A binder for this site on an archaeal nucleoside-diphosphate kinase faces two kinds of chemistry side by side. The helices display acidic and polar side chains, which give up their water only at a cost, while the neighbouring strands offer aliphatic ones. The problem is to complement both surfaces in a single orientation.

The target sequence is: MEFTFVYIKPDAVSRKVAHDVLQDLLDNGIEILRIKVKKMSLEEAEKLYEMHKGKDFYEALLKYVTSDKVVLMKAYGKNIVKRVREVIGATDPSKAKEGTIRRKYGIGLKDGIIYNAIHAADSIENAEREAKIFFEY

The starting binder, an antibody Fv, is: VH: QVQLVQSEAEVKKPGSSVKVSCKASGGTFSIYTVSWVRQAPGQGLEWMGGIFTFLGIANYAQKFQGRVTITADKSTSTAYMELSSLRSEDTAVYYCARADYDYEDKRFIQYGYWGQGTLVTVSS VL: DIQMTQSPSSLSASVGDRVTITCRASQSNNGPLNWYQQKPGKAPKLLIYANNKLQSGVPSRFSGSGSGTDFTLTISSLQPEDFATYYCQQRFIGTRTFGQGTKVEIK

Structure prediction before any mutation:
């Protein structure tokens, strides 16, 4: 049994659809171990997206993810990293499969930022790294 | 085991407002969603709106936009629905329903809790 | 706004009968559909969520199916406690919509 890190992004929160995104996770059988709501600090955003430092969109990305409250979660279960990514769909909402969260609630790419409603860790290693930023070990 | 207890039945005059409460007991949950659903006599269920209490964000059915306000007070585990400019057709039983995060099981597994309903009668 | 239309509005059945209730959305969407049971004077009770998933504690004689615009609740062998009104509800982005209900009565 493993865990993953998931967060509902500011664009979903500001559009008042965070509840629907959370319900879709639950309806797909995703078990949530930890959950909290906060506005991400600049320091937390820098740690989360450290692999993007130096890219043209980096400062805009930090501004975006710190712009409103987010819903931070640890999800738990067998193959949960892969399962959550299947539920949320492809990074680009226009290429996400029908029925996935990003297809339903994602907006798309604008000015180098992808507004796709939700983030999930892409590997077990990243799930551990990302969760440690926001949750006690 | 979460129990939802709603405020008592009310009789109201047209043009006034009503505020119905929905208090949770039997648990200590801080993360929940609350929906409000009404049922006129002999009629079906009608969704009015809901609130994600953790964010303080409410959504409303288009029919009630501008007349309904849904709020929550986390310190008292109580949600509220206020309906203004009451008409005789607003006579109905008003239900709250919640989905809660269970901190003991560390899962979001309990939802669909319903209050007992509150009859609001609007008559001149 | 999406409308949900249930069929039939009411039906009479005997214990042991197979009962089928349909729910049709006015347009196709990918929102999950739930089924609720309501007995007189009582709050609704969730039976089926996400089209076809059985809520914990609900008997296996209840099942849901369908996608797109057409959804079905089936009771494989009706029991005395199943005489009630049944509602579908589809969740859309930011909103929810109930069907008008189907009353199941004893024959």
């Amino acid at each position: 049994m493993e865990f993953t890190f998931v967060y509902i992004k500011p664009d979903a929160v500001s559009r008042k659809v965070a509840h629907d995104v959370l319900q879709d996770l639950l309806d797909n059988g995703i078990e949530i171990l930890r959950i909290k709501v906060k506005k991400m600090s600049l320091e937390e955003a820098e740690k989360l997206y450290e692999m993007h430092k130096g890219k043209d969109f980096y400062e805009a990305l930090l501004k975006y993810v710190t712009s409103d409250k987010v819903v931070l979660m640890k999800a738990y279960g067998k193959n949960i990293v892969k399962r959550v990514r299947e539920v949320i769909g492809a990074t680009d909402p226009s290429k996400a499969k029908e029925g996935t969260i990003r297809r339903k609630y994602g907006i798309g790419l604008k000015d180098g930022i992808i507004y796709n409603a939700i983030h999930a860790a892409d590997s077990i290693e990243n799930a551990e790294r990302e969760a440690k930023i926001f949750f006690e070990y | 085991q979460v129990q939802l207890v709603q405020s008592e039945a009310e009789v109201k005059k047209p043009g006034s407002s009503v505020k119905v409460s929905c208090k949770a007991s039997g648990g200590t949950f801080s993360i929940y969603t609350v929906s409000w659903v009404r049922q006129a006599p002999g009629q079906g269920l009608e969704w009015m709106g809901g609130i994600f209490t953790f964010l303080g964000i409410a959504n409303y059915a288009q029919k009630f936009q501008g007349r309904v306000t849904i709020t929550a007070d986390k310190s008292t585990s109580t949600a509220y629905m206020e309906l203004s400019s009451l008409r005789s057709e607003d006579t109905a039983v008003y239900y709250c329903a919640r989905a809660d995060y269970d901190y003991e099981d560390k899962r979001f597994i309990q939802y669909g809790y319903w209050g007992q309903g509150t009859l609001v009668t609007v008559s001149s | 706004d999406i409308q949900m239309t249930q069929s039939p509005s009411s039906l009479s059945a005997s214990v042991g009968d197979r009962v089928t209730i349909t729910c049709r959305a006015s347009q196709s969407n990918n929102g999950p559909l739930n089924w609720y049971q309501q007995k007189p004077g009582k709050a609704p009770k969730l039976l089926i969520y996400a089209n076809n998933k059985l809520q914990s504690g609900v008997p296996s004689r209840f099942s849901g199916s369908g996608s797109g615009t057409d959804f079905t609740l089936t009771i494989s062998s009706l029991q005395p406690e199943d005489f009630a009104t049944y509602y579908c509800q589809q969740r859309f982005i930011g909103t929810r919509t109930f069907g008008q209900g189907t009353k199941v009565e004893i024959k």

HC and LC mark the binder's heavy and light chains, numbered sequentially along each chain shown, and residues with neither label belong to the target. The structures and the effects of all substitutions are inferred by computation, not measured.

At the start, HC Phe52 in CDR-H2 rests on Ala18, His19 and Leu22, while HC Phe54 and HC Leu55 reach the strand around Val37. In CDR-L3, LC Arg91 forms salt bridges with Asp20, Asp24 and Asp27, and LC Arg96 and the backbone of LC Gly94 also engage Asp20. This design is the initial reference, the standard a variant must beat to replace it.

Carrying HC A58T, HC K106G and LC N30S, the binder is predicted to bind better than the reference. In CDR-H2, HC Thr58 makes a backbone hydrogen bond to Lys16, which alanine only brushed. HC Gly106 gives up the lysine's packing on Leu33, while its CDR-H3 neighbour HC Phe108 gains Ile32 and Ile35. In CDR-L1, LC Ser30 keeps the asparagine's hydrogen bonds to Glu98 and Lys104 and packs against Lys104 instead of Gly99. No substitution can be credited alone, and all three enter the reference.

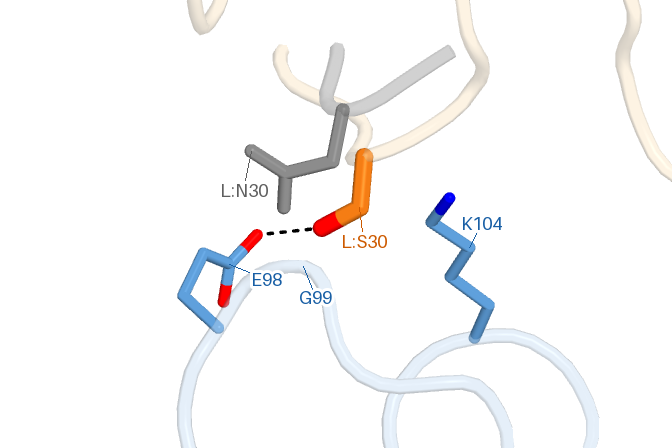
LC N30S beside target Glu98, Gly99 and Lys104, with the old side chain gray, the new one orange and target residues blue. The close-ups each come from a single predicted structure, whose polar contacts are dashed; a bond that most other predictions lack is treated as absent in the text.

Relative to the reference, HC R107I with LC N29V greatly weakens the predicted association. HC Arg107, in CDR-H3, formed a salt bridge with Glu31 that isoleucine cannot make, whereas LC Asn29 had no stable contact. Losing the charge is a plausible cause, but the variant has no reliable placement from which to read new contacts.

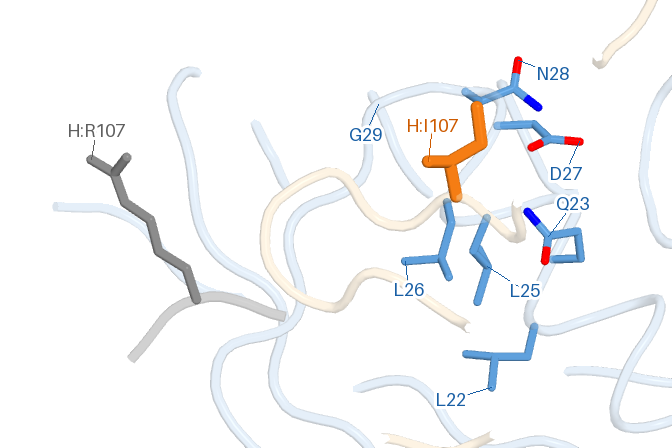
HC R107I, overlaid on the reference pose, near target Leu26, Asp27 and Gly29.

The binder bearing LC I93T and LC G94A is computed to fall far short of the reference, with no dependable docking. LC Ile93 only grazed Val17 and Asp20, but the backbone of LC Gly94 hydrogen-bonded to Asp20. Glycine allows backbone angles that other residues resist, so even a methyl group may disturb this part of CDR-L3.

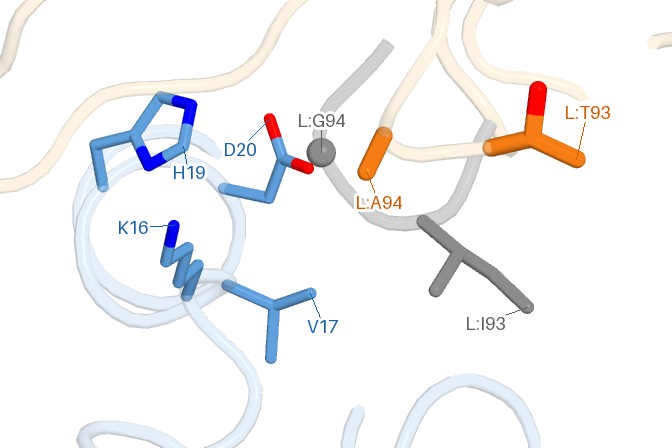
LC I93T and LC G94A, overlaid on the reference pose, near target Val17 and Asp20.

The model estimates that HC R107T with LC S30A sharply diminishes binding and leaves the orientation uncertain. Threonine cannot replace the salt bridge from HC Arg107 to Glu31, and alanine lacks the hydroxyl of LC Ser30, which hydrogen-bonded to Glu98. Either loss could matter, though this is another poor result with a neutral residue at HC 107.

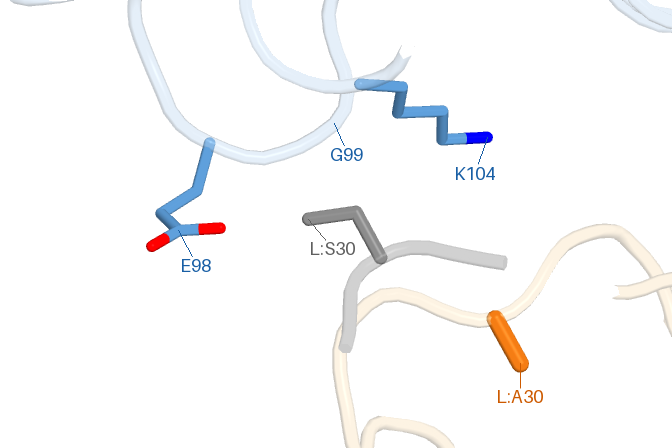
LC S30A beside target Glu98, Gly99 and Lys104.

With HC I57S, LC R91T and LC G94P, the binder is predicted to be severely impaired, and no trustworthy complex emerges. Serine shortens the side chain that lay against Lys16, threonine removes the charge facing Asp20, Asp24 and Asp27, and proline constrains the backbone that bonded to Asp20. Each is a credible cause.

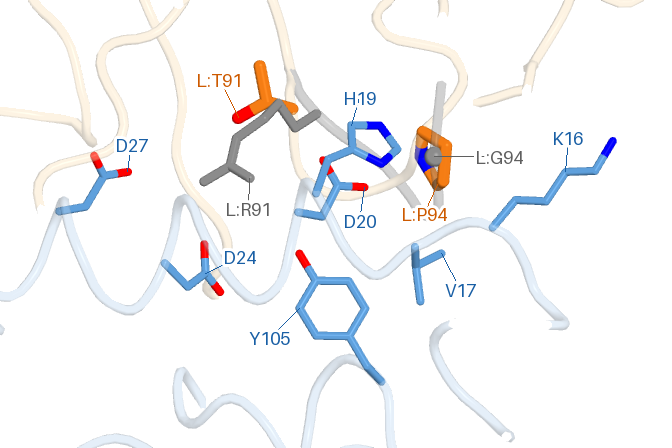
LC R91T and LC G94P, overlaid on the reference pose, near target Asp20, Asp24 and Asp27.

Against the reference, HC R107K with LC Y49K strengthens the modelled association. HC Lys107 only skims Glu31, and framework residue LC Lys49 makes no lasting contact where tyrosine lay on Asp27. Elsewhere, HC Thr33, HC Tyr101 and LC Arg96 gain contacts with His19, while LC Ser30 loses its bond to Glu98. The Glu31 salt bridge thus appears dispensable, although positive charge near this acidic surface may still help. Both lysines are carried forward.

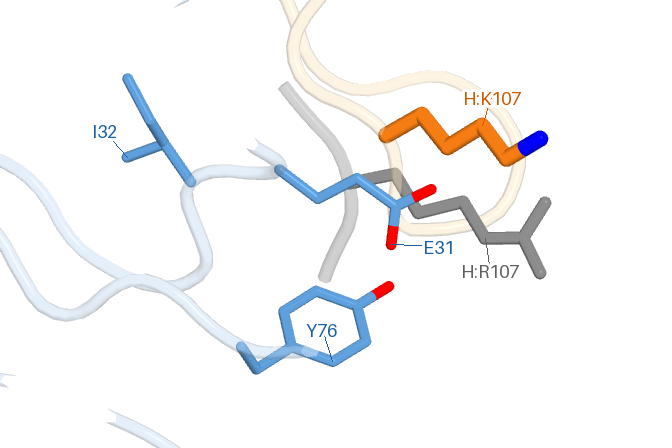
HC R107K beside target Glu31, Ile32 and Tyr76.

The binder bearing HC L55I and HC I57L outperforms the reference in the prediction. These CDR-H2 substitutions change only side-chain branching, yet the binder shifts on the target. HC Leu55 touched Val13, Val37, Lys69 and Val71, whereas isoleucine sits on Ile35 and Val37. HC 57 moves from Lys16 to Ala18 and His19. HC Phe52 gains Leu22 and Gln23, HC Ile31 reaches Ile32, and HC Phe54 leaves Lys36 and Val37. The loop probably fits the helix and strand better this way, and this variant becomes the reference.

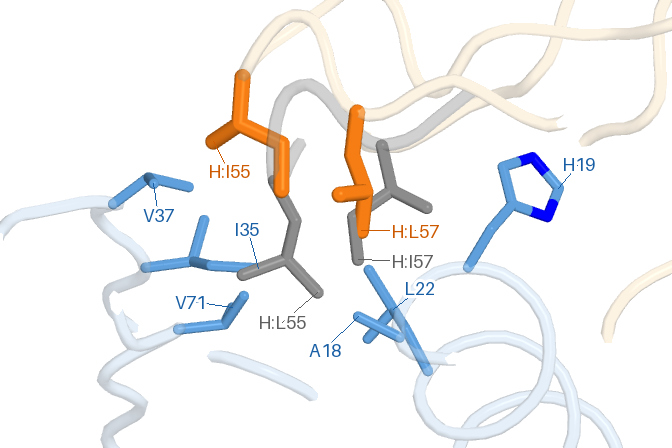
HC L55I and HC I57L near target Ala18, His19, Ile35 and Val37, with the old binder overlaid on the new pose.

By the model's estimate, HC F52L with LC G94R reduces binding drastically, leaving no convincing arrangement. The ring of HC Phe52 spanned His19, Leu22, Gln23 and Leu26, a stretch of helix that leucine may be too small to cover. Arginine might seem suited to Asp20, but LC Gly94 reached that residue through its backbone, where a large side chain may not fit.

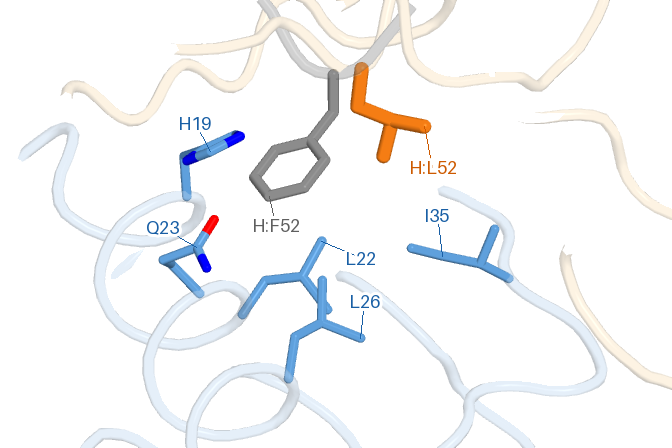
HC F52L beside target His19, Leu22, Gln23 and Leu26.

Carrying HC F108S and LC R91S, the binder is expected to bind far less well than the reference and cannot be placed with confidence. HC Phe108 covered Gln23 and Leu26, while LC Arg91 lay along Gln23 and paired with Asp24 and Asp27. Serines supply neither the nonpolar area nor the charge, so this helix face probably loses both kinds of partner.

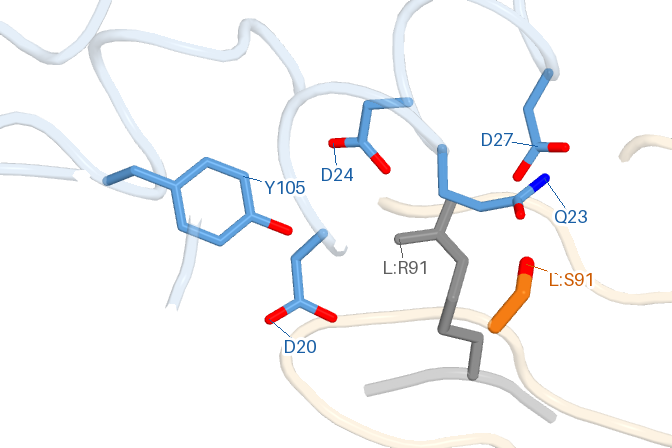
LC R91S facing target Asp20, Gln23, Asp24 and Asp27.

Relative to the reference, HC I51F with LC G94H weakens the computed association by a wide margin, again without a settled pose. HC Ile51 scarcely met His19, though a bulkier residue could distort CDR-H2 from within. Histidine replaces the glycine bonded to Asp20. Alanine, proline, arginine and histidine at LC 94 have all accompanied large losses, which implicates the position without isolating it.

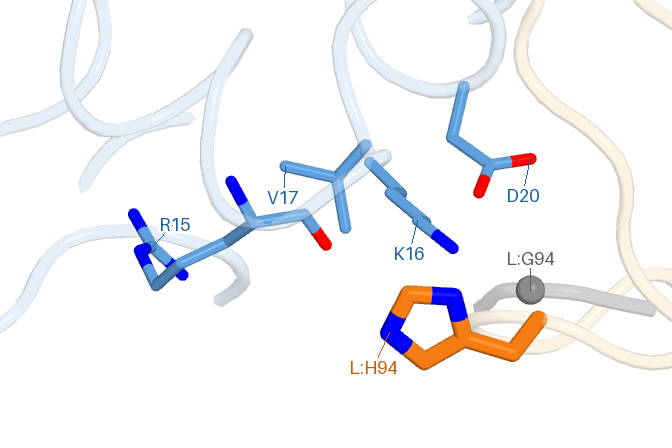
LC G94H near target Lys16, Val17 and Asp20.

The binder bearing HC T33P and HC Q110E is predicted to underperform the reference. In CDR-H1, proline grazes His19 and Gln23 just as threonine did. In CDR-H3, HC Gln110 lay at the edge of Gln23 and Asp27, so glutamate may be unwelcome near the acidic helix. LC Arg91 gains a salt bridge with Asp20 but also approaches the like-charged Lys104. These modest changes do not settle the cause.

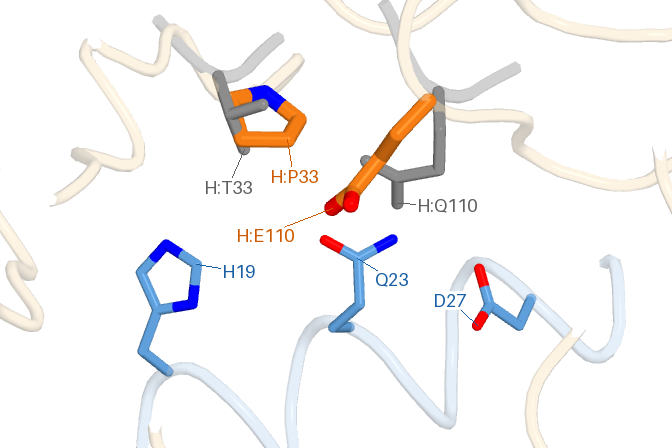
HC T33P and HC Q110E near target His19, Gln23 and Asp27.

The model estimates that HC T33V, HC L57Q and LC R96S together leave binding about the same. HC Val33 packs on His19, which threonine only skirted, and HC Gln57 leaves Ala18 and His19 for Lys16 and a hydrogen bond to the Val13 backbone. LC Ser96 loses the arginine's bonds to His19 and Asp20. The binder shifts, with HC Phe54 regaining Lys36 and Val37 as HC Phe52 leaves Leu22 and Gln23. Gains seem to offset losses, so LC Arg96 is replaceable in this setting. The reference stands.

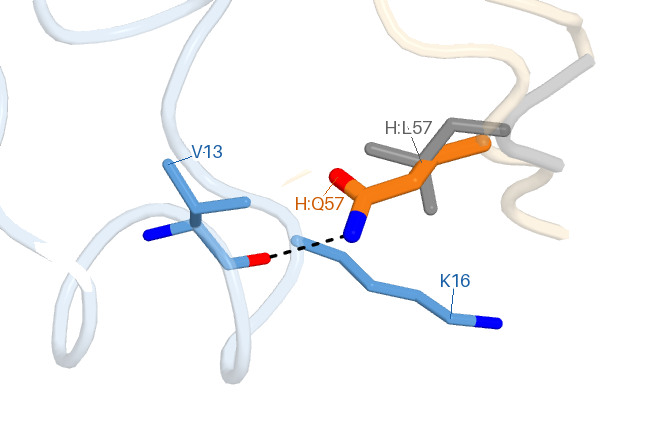
HC L57Q beside target Val13 and Lys16, with the old binder overlaid on the new pose.

With HC F54Y and LC G31N, the binder improves on the reference in predicted binding. HC Tyr54 lies on Ile35 as phenylalanine did, and LC Asn31, in CDR-L1, lightly meets Asp24 and Lys104 where glycine had no regular contact. Extra polar groups may suit the rim of the interface, but the contacts do not really explain the gain. Both substitutions are kept.

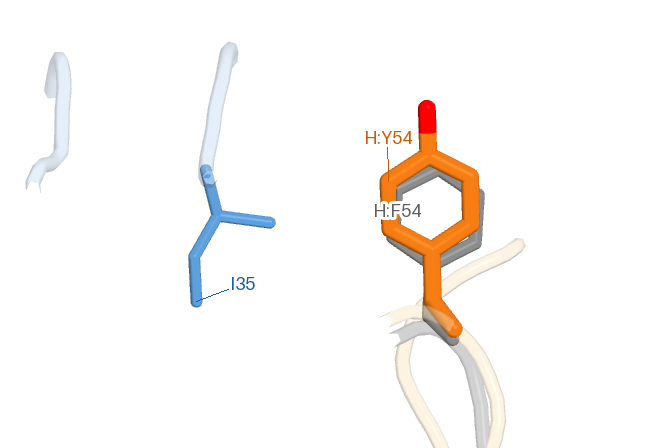
HC F54Y beside target Ile35.

Compared with the reference, HC I31R, HC K107R and HC Q110E together weaken the predicted association. In CDR-H1, HC Arg31 trades isoleucine's packing on Ile32 for a hydrogen bond to the Leu33 backbone. HC Arg107 brushes Gly29, where lysine had no steady partner, and does not recover Glu31. HC Glu110 loses glutamine's slight contact with Asp27. LC Arg96 gains a hydrogen bond to Gln23, but HC Asn59 loses one to His19.

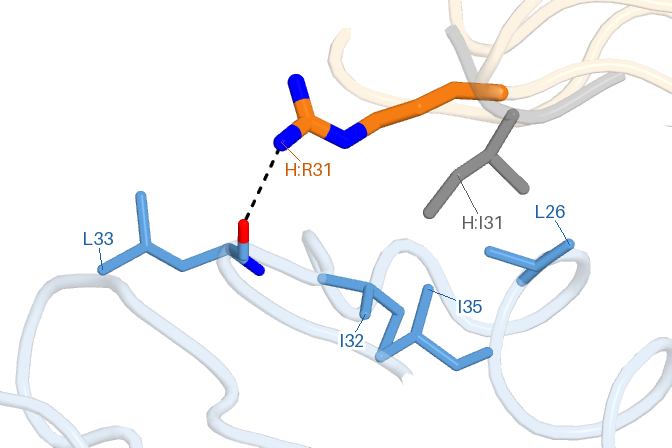
HC I31R near target Leu26, Ile32, Leu33 and Ile35.

The binder bearing only HC I31R and HC K107R also trails the reference in the calculation, so the glutamate is not needed for a decline. Here HC Arg31 finds no stable partner, and HC Arg107 merely grazes Leu26 and Asp27. Both variants give up the nonpolar contact between HC Ile31 and Ile32, a reasonable explanation, although the two arginines are never tested apart.

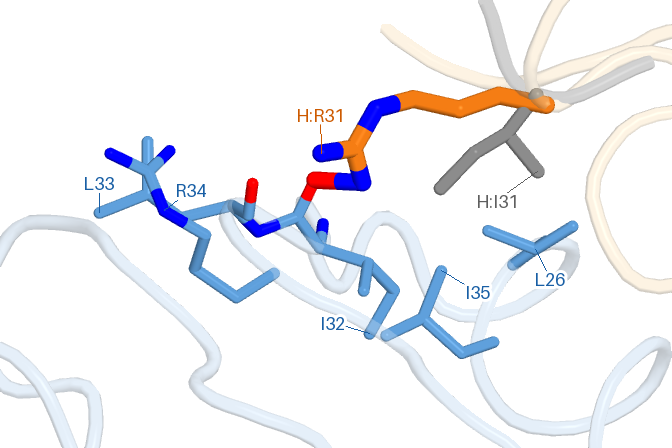
HC I31R near target Leu26, Ile32, Leu33, Arg34 and Ile35.

The model estimates that HC I55L with LC N52S diminishes binding. Leucine reaches Ile35 and Val37 as isoleucine did, and LC 52, in CDR-L2, holds no contact as either residue. HC Leu57 gains Val71 and HC Tyr103 gains Glu31, but HC Tyr54 comes off Ile35. Branching at HC 55 may therefore help to seat the neighbouring ring.

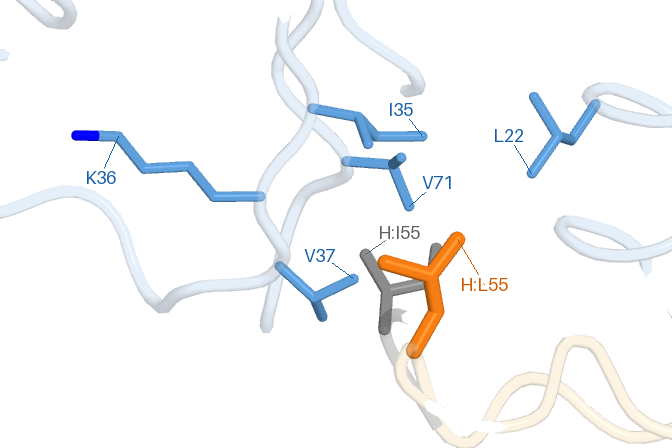
HC I55L near target Leu22, Ile35, Val37 and Val71.

The best design overall carries HC F54Y, L55I, I57L, A58T, K106G and R107K with LC N30S, G31N and Y49K. It is predicted to bind far better than the starting Fv, through a confidently modelled interface.

Its sequence is: VH: QVQLVQSEAEVKKPGSSVKVSCKASGGTFSIYTVSWVRQAPGQGLEWMGGIFTYIGLTNYAQKFQGRVTITADKSTSTAYMELSSLRSEDTAVYYCARADYDYEDGKFIQYGYWGQGTLVTVSS VL: DIQMTQSPSSLSASVGDRVTITCRASQSNSNPLNWYQQKPGKAPKLLIKANNKLQSGVPSRFSGSGSGTDFTLTISSLQPEDFATYYCQQRFIGTRTFGQGTKVEIK

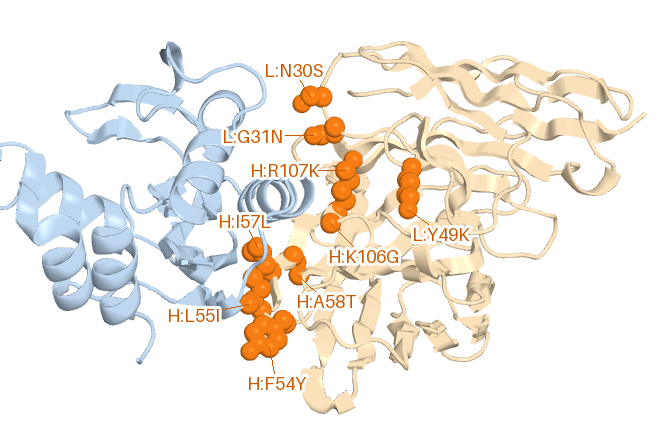
The whole final complex, with the target pale blue, the binder pale orange and side chains that differ from the start as orange spheres.

For this target, the predictions favor aromatic rings at HC 52 and HC 108 over the helix face around Gln23 and Leu26. They favor nonpolar cover for the adjoining surface, with HC Ile31 on Ile32, HC Tyr54 and HC Ile55 on Ile35, the latter reaching Val37, and HC Leu57 on Ala18 and His19. The acidic row of Asp20, Asp24 and Asp27 is best met by arginine at LC 91, with glycine at LC 94 presenting its backbone to Asp20. LC Ile93 on Tyr105, HC Asn59 on His19 and the replaceable LC Arg96 complete the interface.

The predictions discourage any side chain at LC 94, small neutral residues at LC 91, shrinking the two phenylalanines, loss of positive charge at HC 107 and arginine at HC 31. Because every substitution is tested in company, each of these preferences remains an inference from combinations.